Scientist: How does a nanobody grip a surface that mixes hydrophobic strands, exposed backbone and charged side chains? The target is a DUF4242 domain-containing protein from an Alphaproteobacteria bacterium.

Target: MHLTEKAITENFDLLFYLEGKNAAGEAIWCYVTVPPDEVEVFLEQSAQPGFRPAEFADIVASGTGEPTDQEKDRLEDELGLERGVL

Starting nanobody: QVQLQESGGGLVQAGGSLRLSCTVSGRTDSLIGLGWFRQAAGKGREFVAAMNWVLEDTYHTDSVKGRFTISKDSAKNTMYLQMNSLKPEDTAVYYCAHDKRFRRTITADTFDNWGQGTQVTVSS

Folding the sequences together gives this model.
Amino acid sequence: MHLTEKAITENFDLLFYLEGKNAAGEAIWCYVTVPPDEVEVFLEQSAQPGFRPAEFADIVASGTGEPTDQEKDRLEDELGLERGVL
Amino acid sequence: QVQLQESGGGLVQAGGSLRLSCTVSGRTDSLIGLGWFRQAAGKGREFVAAMNWVLEDTYHTDSVKGRFTISKDSAKNTMYLQMNSLKPEDTAVYYCAHDKRFRRTITADTFDNWGQGTQVTVSS
Repeated sequence: MHLTEKAITENFDLLFYLEGKNAAGEAIWCYVTVPPDEVEVFLEQSAQPGFRPAEFADIVASGTGEPTDQEKDRLEDELGLERGVL
Repeated sequence: QVQLQESGGGLVQAGGSLRLSCTVSGRTDSLIGLGWFRQAAGKGREFVAAMNWVLEDTYHTDSVKGRFTISKDSAKNTMYLQMNSLKPEDTAVYYCAHDKRFRRTITADTFDNWGQGTQVTVSS
């Protein structure tokens, strides 16, 4: 999966955006949060073959294709982020 | 919001098999975490298996690994729990549940949308 750091939430978790494909070959995306003291392990594991995001992070949004502006706005509100950060 | 309805429970002898179904209706375009929990008499609800609907990653509690398999049929908006090699200690009411997130710590406390439950009874 391809990974990008996006933000720090109001409770200091780091928010990452992941892109990849599911077992059926469909394009998928998810946003995950990781506690700051676990980020080093998360980054190390995310580079390994067979990486499974929910073993190391909380999935807070996911979908197929690309996230819509509405999905991003909802996530910004839920995580206490400034509007438009995502 | 989604509605969840379980089916497929029943009485079975030890060593037997059952397949539970959880049919999801309503706002299914926001499905993220779906799971199976069970509650034996006098006990709390315990995690059995879960999946992220989009990523299709699956997770099982240790006591059911190798015996139970969670899966889905996206065309029918249905999640399944295939239960093989059943033991009397698997006797419980089985619940289907939905969480708007998929948390790595899977407990009943984080799921706020539940089916009505289906009884599974395994006789010795």

Colleague: It has to cover nonpolar patches while satisfying the polar groups beside them. All structures and effects here are computed predictions, and real binding may differ. Numbering runs sequentially along each chain, without an antibody scheme, and mutations are always in the binder.

Scientist: What does Ile32→Val + Arg101→Met do?

Colleague: Ile32 in CDR1 touches target Ala61, and Arg101 in CDR3 touches target Val60. Predicted affinity increases greatly, making this the best design so far. Val32 grazes target Ile59 and Ser62, while Met101 keeps the Val60 contact. Methionine may suit that nonpolar neighbour better, though either mutation could be responsible.

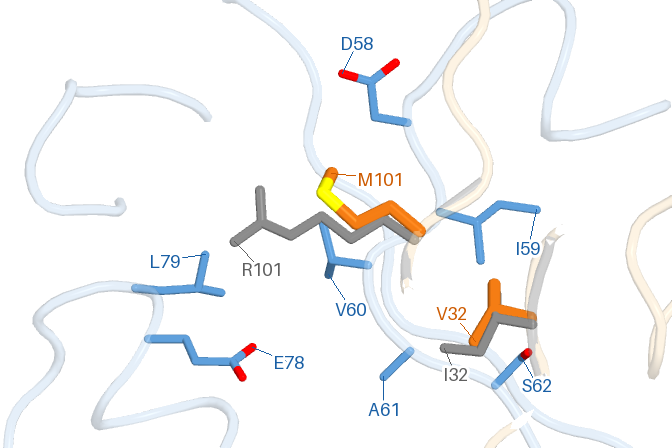
Ile32→Val + Arg101→Met near target Ile59, Val60 and Ala61, with old side chains gray, new ones orange and target residues blue. Only one of the repeated predictions is pictured each time, with dashes for its possible hydrogen bonds; the text counts only contacts that most of the models share.

Scientist: Building on that, Leu55→Gln + Arg104→Leu?

Colleague: Leu55 in CDR2 rests against target Ile28, Cys30 and Pro53. Arg104 in CDR3 forms salt bridges with target Glu38 and Asp58 and lies along Glu55, Phe56 and Ala57. Predicted binding is sharply reduced. No reliable complex emerges, plausibly because both hydrophobic packing and charge pairing suffer.

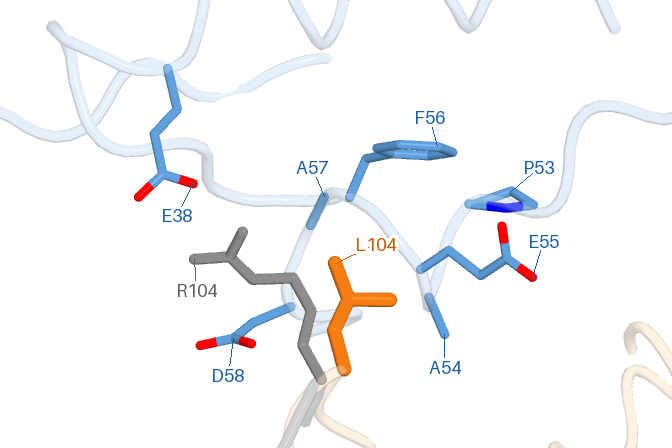
Arg104→Leu overlaid on the earlier pose, near target Glu38 and Asp58.

Scientist: And Lys100→Gly + Arg104→Thr?

Colleague: Lys100 in CDR3 grazes target Val60 and Glu78, while Arg104 holds those salt bridges. Predicted affinity decreases steeply. The binder's placement becomes uncertain, perhaps because threonine cannot pair with the acids as arginine does.

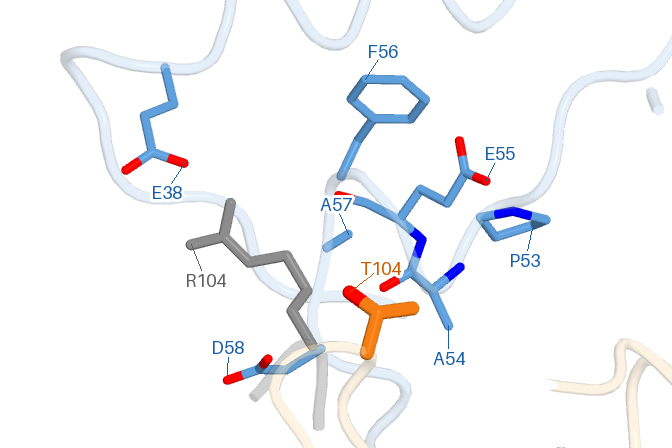
Arg104→Thr overlaid on the earlier pose, near target Glu38 and Asp58.

Scientist: What about Val54→Ile + Arg103→Asn?

Colleague: Val54 in CDR2 meets target Ile28, Ser62 and Gly63; Arg103 in CDR3 leans on target Asp58. The pair is predicted to weaken binding. Those contacts persist, and binder Tyr59 and Arg104 even gain hydrogen bonds to the target backbone, so the contacts leave the loss unexplained.

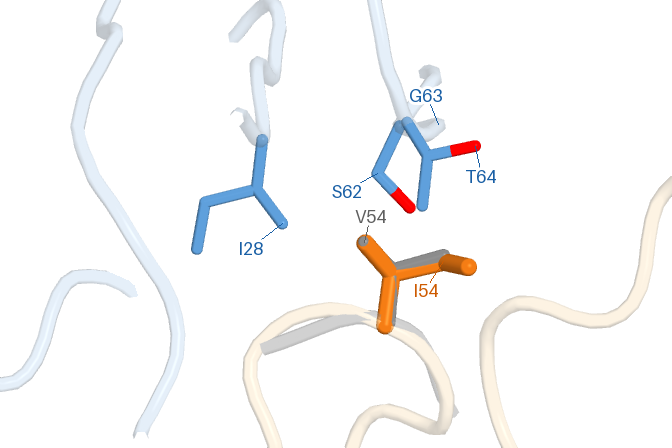
Val54→Ile beside target Ile28, Ser62 and Gly63.

Scientist: Asp57→Phe + Thr58→Trp?

Colleague: Both CDR2 residues engage target Arg52, Asp57 by packing and Thr58 through a backbone hydrogen bond. This mutant is expected to reduce affinity greatly. It has no dependable pose; two bulky rings may crowd the site.

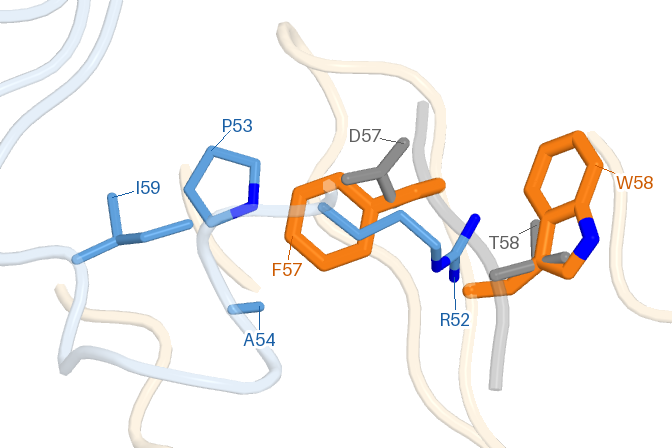
Asp57→Phe + Thr58→Trp near target Arg52 and Pro53.

Scientist: How does Tyr59→Asp + Arg103→Ser fare?

Colleague: Tyr59 in CDR2 covers target Arg52, Ala54 and Glu55, and Arg103 touches target Asp58. Predicted affinity decreases. Asp59 has no lasting contact, Ser103 only brushes its partner, and binder Arg27 approaches the like-charged target Arg74. Lost packing and charge repulsion may both contribute.

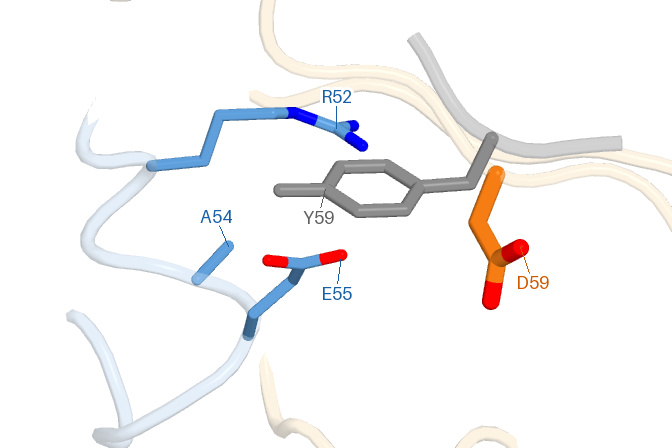
Tyr59→Asp beside target Arg52, Ala54 and Glu55.

Scientist: And Lys100→Phe + Arg104→Tyr?

Colleague: Lys100 skims target Val60 and Glu78; Arg104 pairs with target Glu38 and Asp58. Predicted binding is much reduced. No convincing arrangement appears, suggesting that aromatic bulk cannot replace positive charge here.

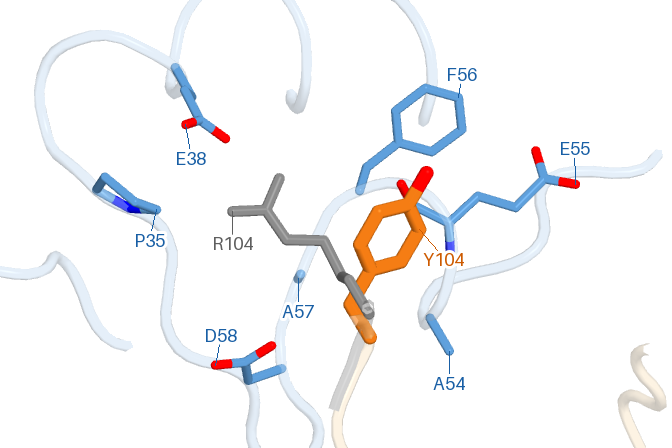
Arg104→Tyr overlaid on the earlier pose, near target Glu38 and Phe56.

Scientist: What happens with Val32→His + Arg103→Asn?

Colleague: Val32 lightly touches target Ile59 and Ser62, and Arg103 meets target Asp58. Together the mutations are predicted to weaken binding severely. Yet His32 contacts target Ala61 and Ser62, hydrogen bonding to the latter's backbone, and Asn103 keeps its partner. The contacts offer no clear cause.

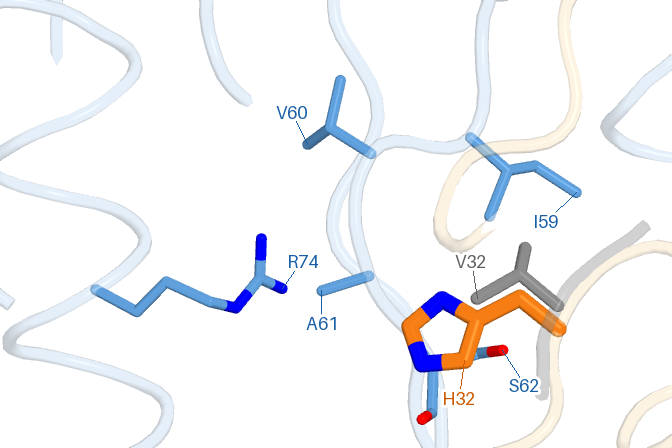
Val32→His near target Ile59, Ala61 and Ser62.

Scientist: Thr58→Ile + Met101→Leu?

Colleague: Thr58 makes its backbone hydrogen bond to target Arg52, and Met101 sits on target Val60. Predicted affinity decreases. Both interactions survive, so the reason is unclear, though side-chain shape may matter.

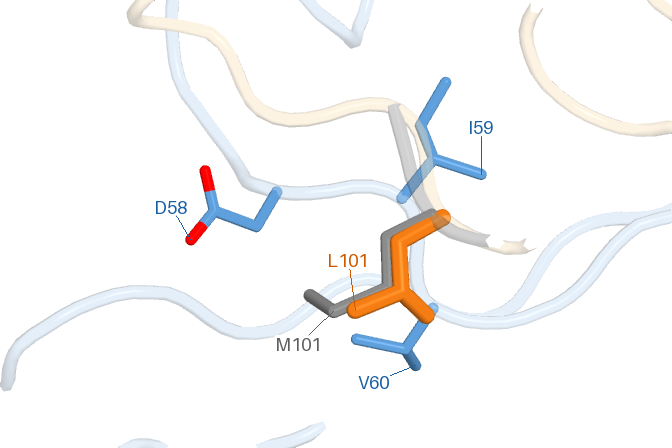
Met101→Leu beside target Asp58, Ile59 and Val60.

Scientist: What about Lys100→Asn + Phe102→Ser?

Colleague: Lys100 brushes target Val60 and Glu78. Phe102 in CDR3 nestles against target Ala54 and Ile59, bonding backbone to backbone with the latter. Predicted binding is reduced. Ser102 retains Ile59 but loses Ala54, Asn100 grazes only Val60, and binder Met101 replaces Arg103 against target Asp58. Losing the ring's coverage is a plausible cost.

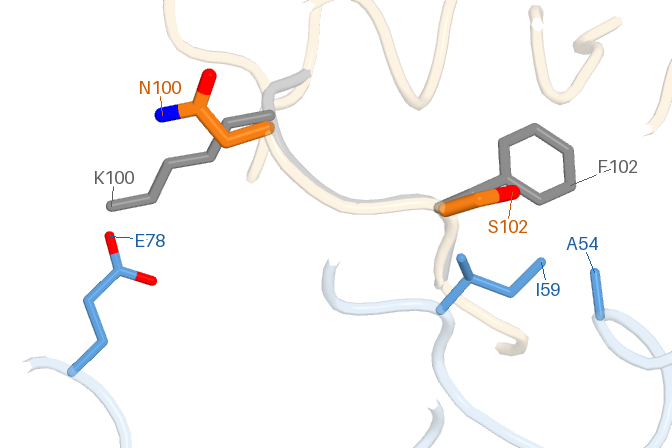
Lys100→Asn + Phe102→Ser with target Ala54, Ile59 and Glu78.

Scientist: And Glu56→Leu + Arg104→Lys?

Colleague: Glu56 in CDR2 has no stable partner, while Arg104 bridges target Glu38 and Asp58. The pair is expected to enhance affinity, and both mutations carry forward. Leu56 now touches target Asn22, to which binder Val54 gains a backbone hydrogen bond. Lys104 keeps the Glu38 salt bridge and a backbone hydrogen bond to Asp58, but loses the second bridge. Added packing with the positive charge preserved may explain the gain.

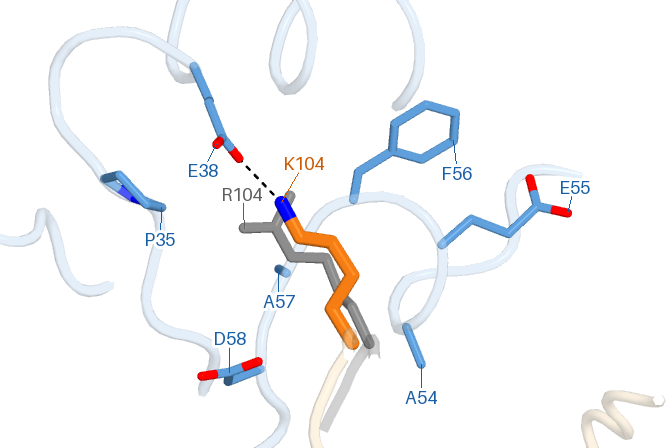
Arg104→Lys near target Glu38, Glu55, Phe56 and Asp58.

Scientist: Leu55→Lys + Lys100→Leu?

Colleague: Leu55 covers target Ile28, Cys30 and Pro53; Lys100 skims target Val60 and Glu78. Predicted affinity decreases sharply. The binder finds no reliable placement, probably because a charge suits that hydrophobic patch poorly, although neither mutation appears alone.

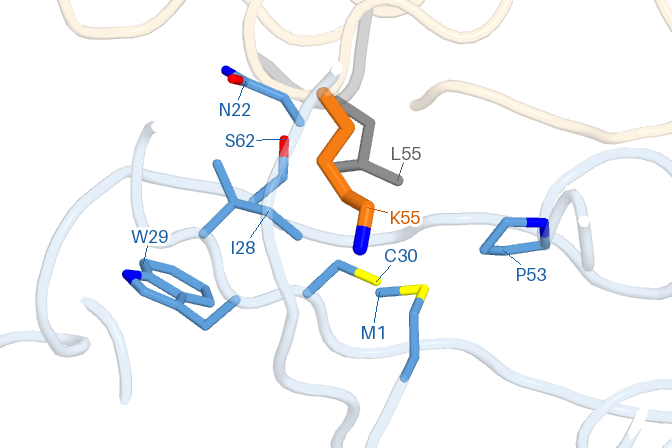
Leu55→Lys overlaid on the earlier pose, near target Ile28, Cys30 and Pro53.

Scientist: What does Ser30→Gly do?

Colleague: Ser30 in CDR1 makes no consistent contact. Predicted binding is essentially unchanged, so serine stays. Glycine makes none either, which probably explains the indifference.

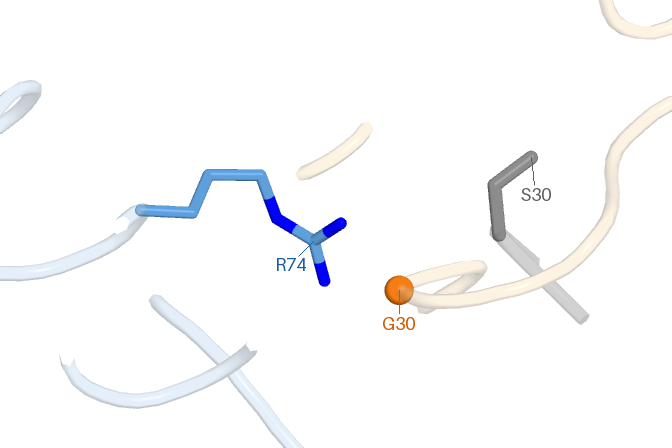
Ser30→Gly with target Arg74.

Scientist: And Val54→Ala?

Colleague: Val54 touches target Ile28, Ser62 and Gly63, with its backbone bonded to target Asn22. Alanine is predicted to strengthen binding and joins the best design so far. It keeps the Asn22 bond and Gly63 contact, while binder Asn52 gains a hydrogen bond to target Ser62. A smaller side chain may let the loop settle better.

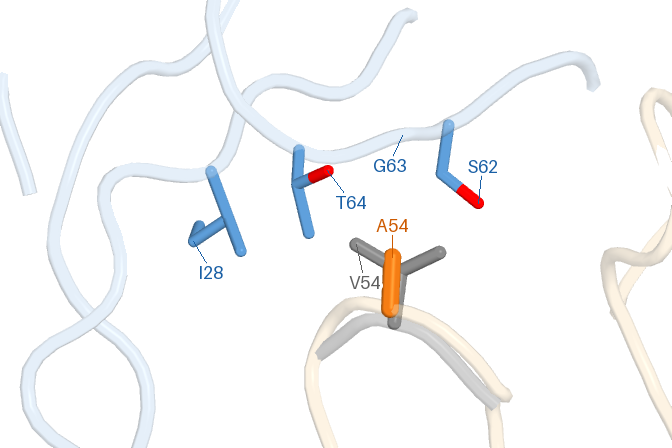
Val54→Ala beside target Ile28, Ser62 and Gly63.

Scientist: How about Asn52→Ser + Tyr59→Lys?

Colleague: Asn52 in CDR2 holds that bond to target Ser62, and Tyr59 lies against target Arg52 and Ala54. Predicted binding is improved, and both mutations are kept. Ser52 has no lasting contact, but Lys59 touches target Ala54 and hydrogen bonds to its backbone, and binder Val32 settles against target Ile59. Lysine may also suit the nearby target Glu55, unlike the earlier aspartate.

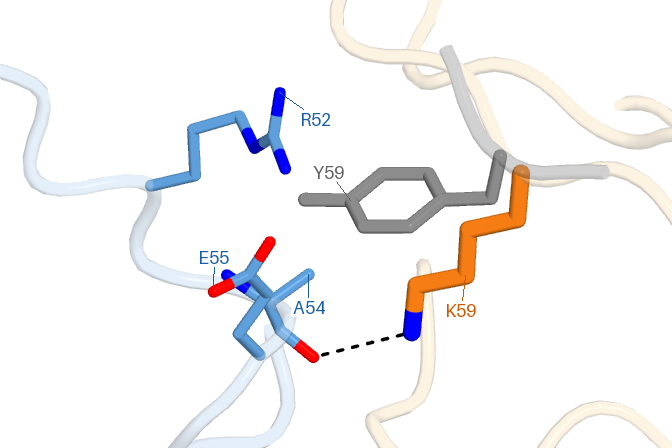
Tyr59→Lys beside target Arg52, Ala54 and Glu55.

Scientist: Ser30→Val + Phe102→Leu?

Colleague: Ser30 now grazes target Arg74, and Phe102 covers target Ala54 and Ile59. This mutant is expected to reduce affinity. Val30 rests on Arg74 and Leu102 keeps the ring's contacts, so no lost partner explains it. Phenylalanine may simply fill the space better.

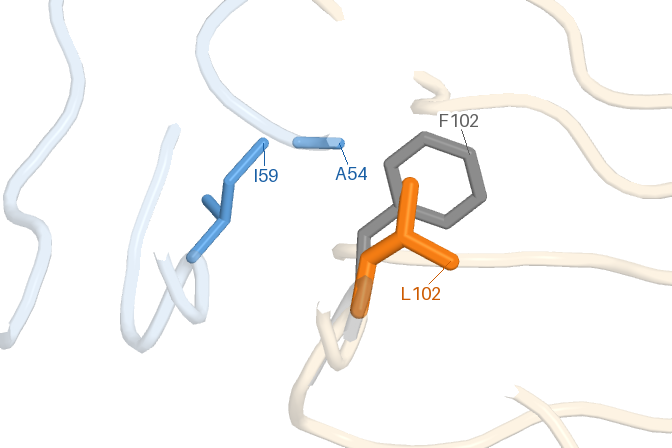
Phe102→Leu beside target Ala54 and Ile59.

Scientist: Which design is best overall?

Colleague: The one carrying Ile32→Val + Asn52→Ser + Val54→Ala + Glu56→Leu + Tyr59→Lys + Arg101→Met + Arg104→Lys. Its predicted binding is greatly improved over the start, with a confidently modelled interface.

Its sequence: QVQLQESGGGLVQAGGSLRLSCTVSGRTDSLVGLGWFRQAAGKGREFVAAMSWALLDTKHTDSVKGRFTISKDSAKNTMYLQMNSLKPEDTAVYYCAHDKMFRKTITADTFDNWGQGTQVTVSS

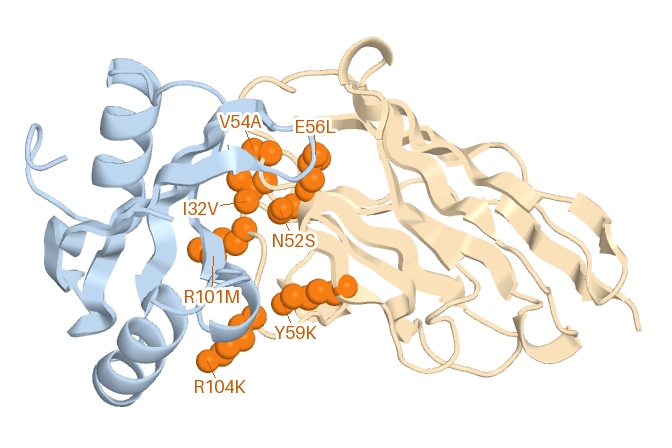
The final complex, with the target pale blue, the binder pale orange and the changed side chains as orange spheres.

Scientist: So what does this target want from a binder?

Colleague: In CDR3, the predictions favor a positive side chain at 104 facing target Glu38, phenylalanine at 102 with its backbone paired to target Ile59, methionine at 101 on target Val60, and arginine at 103 beside target Asp58. In CDR2, they favor a small residue at 54, leucine at 55 on the hydrophobic patch, leucine at 56 against target Asn22, and lysine at 59 reaching the target backbone.

They disfavor mutants with an uncharged residue at 104, a polar or charged one at 55, large aromatics at 57 and 58, aspartate at 59, histidine at 32 or a smaller residue at 102. Only the preference for alanine at 54 rests on an isolated mutation; the others are inferred from paired changes.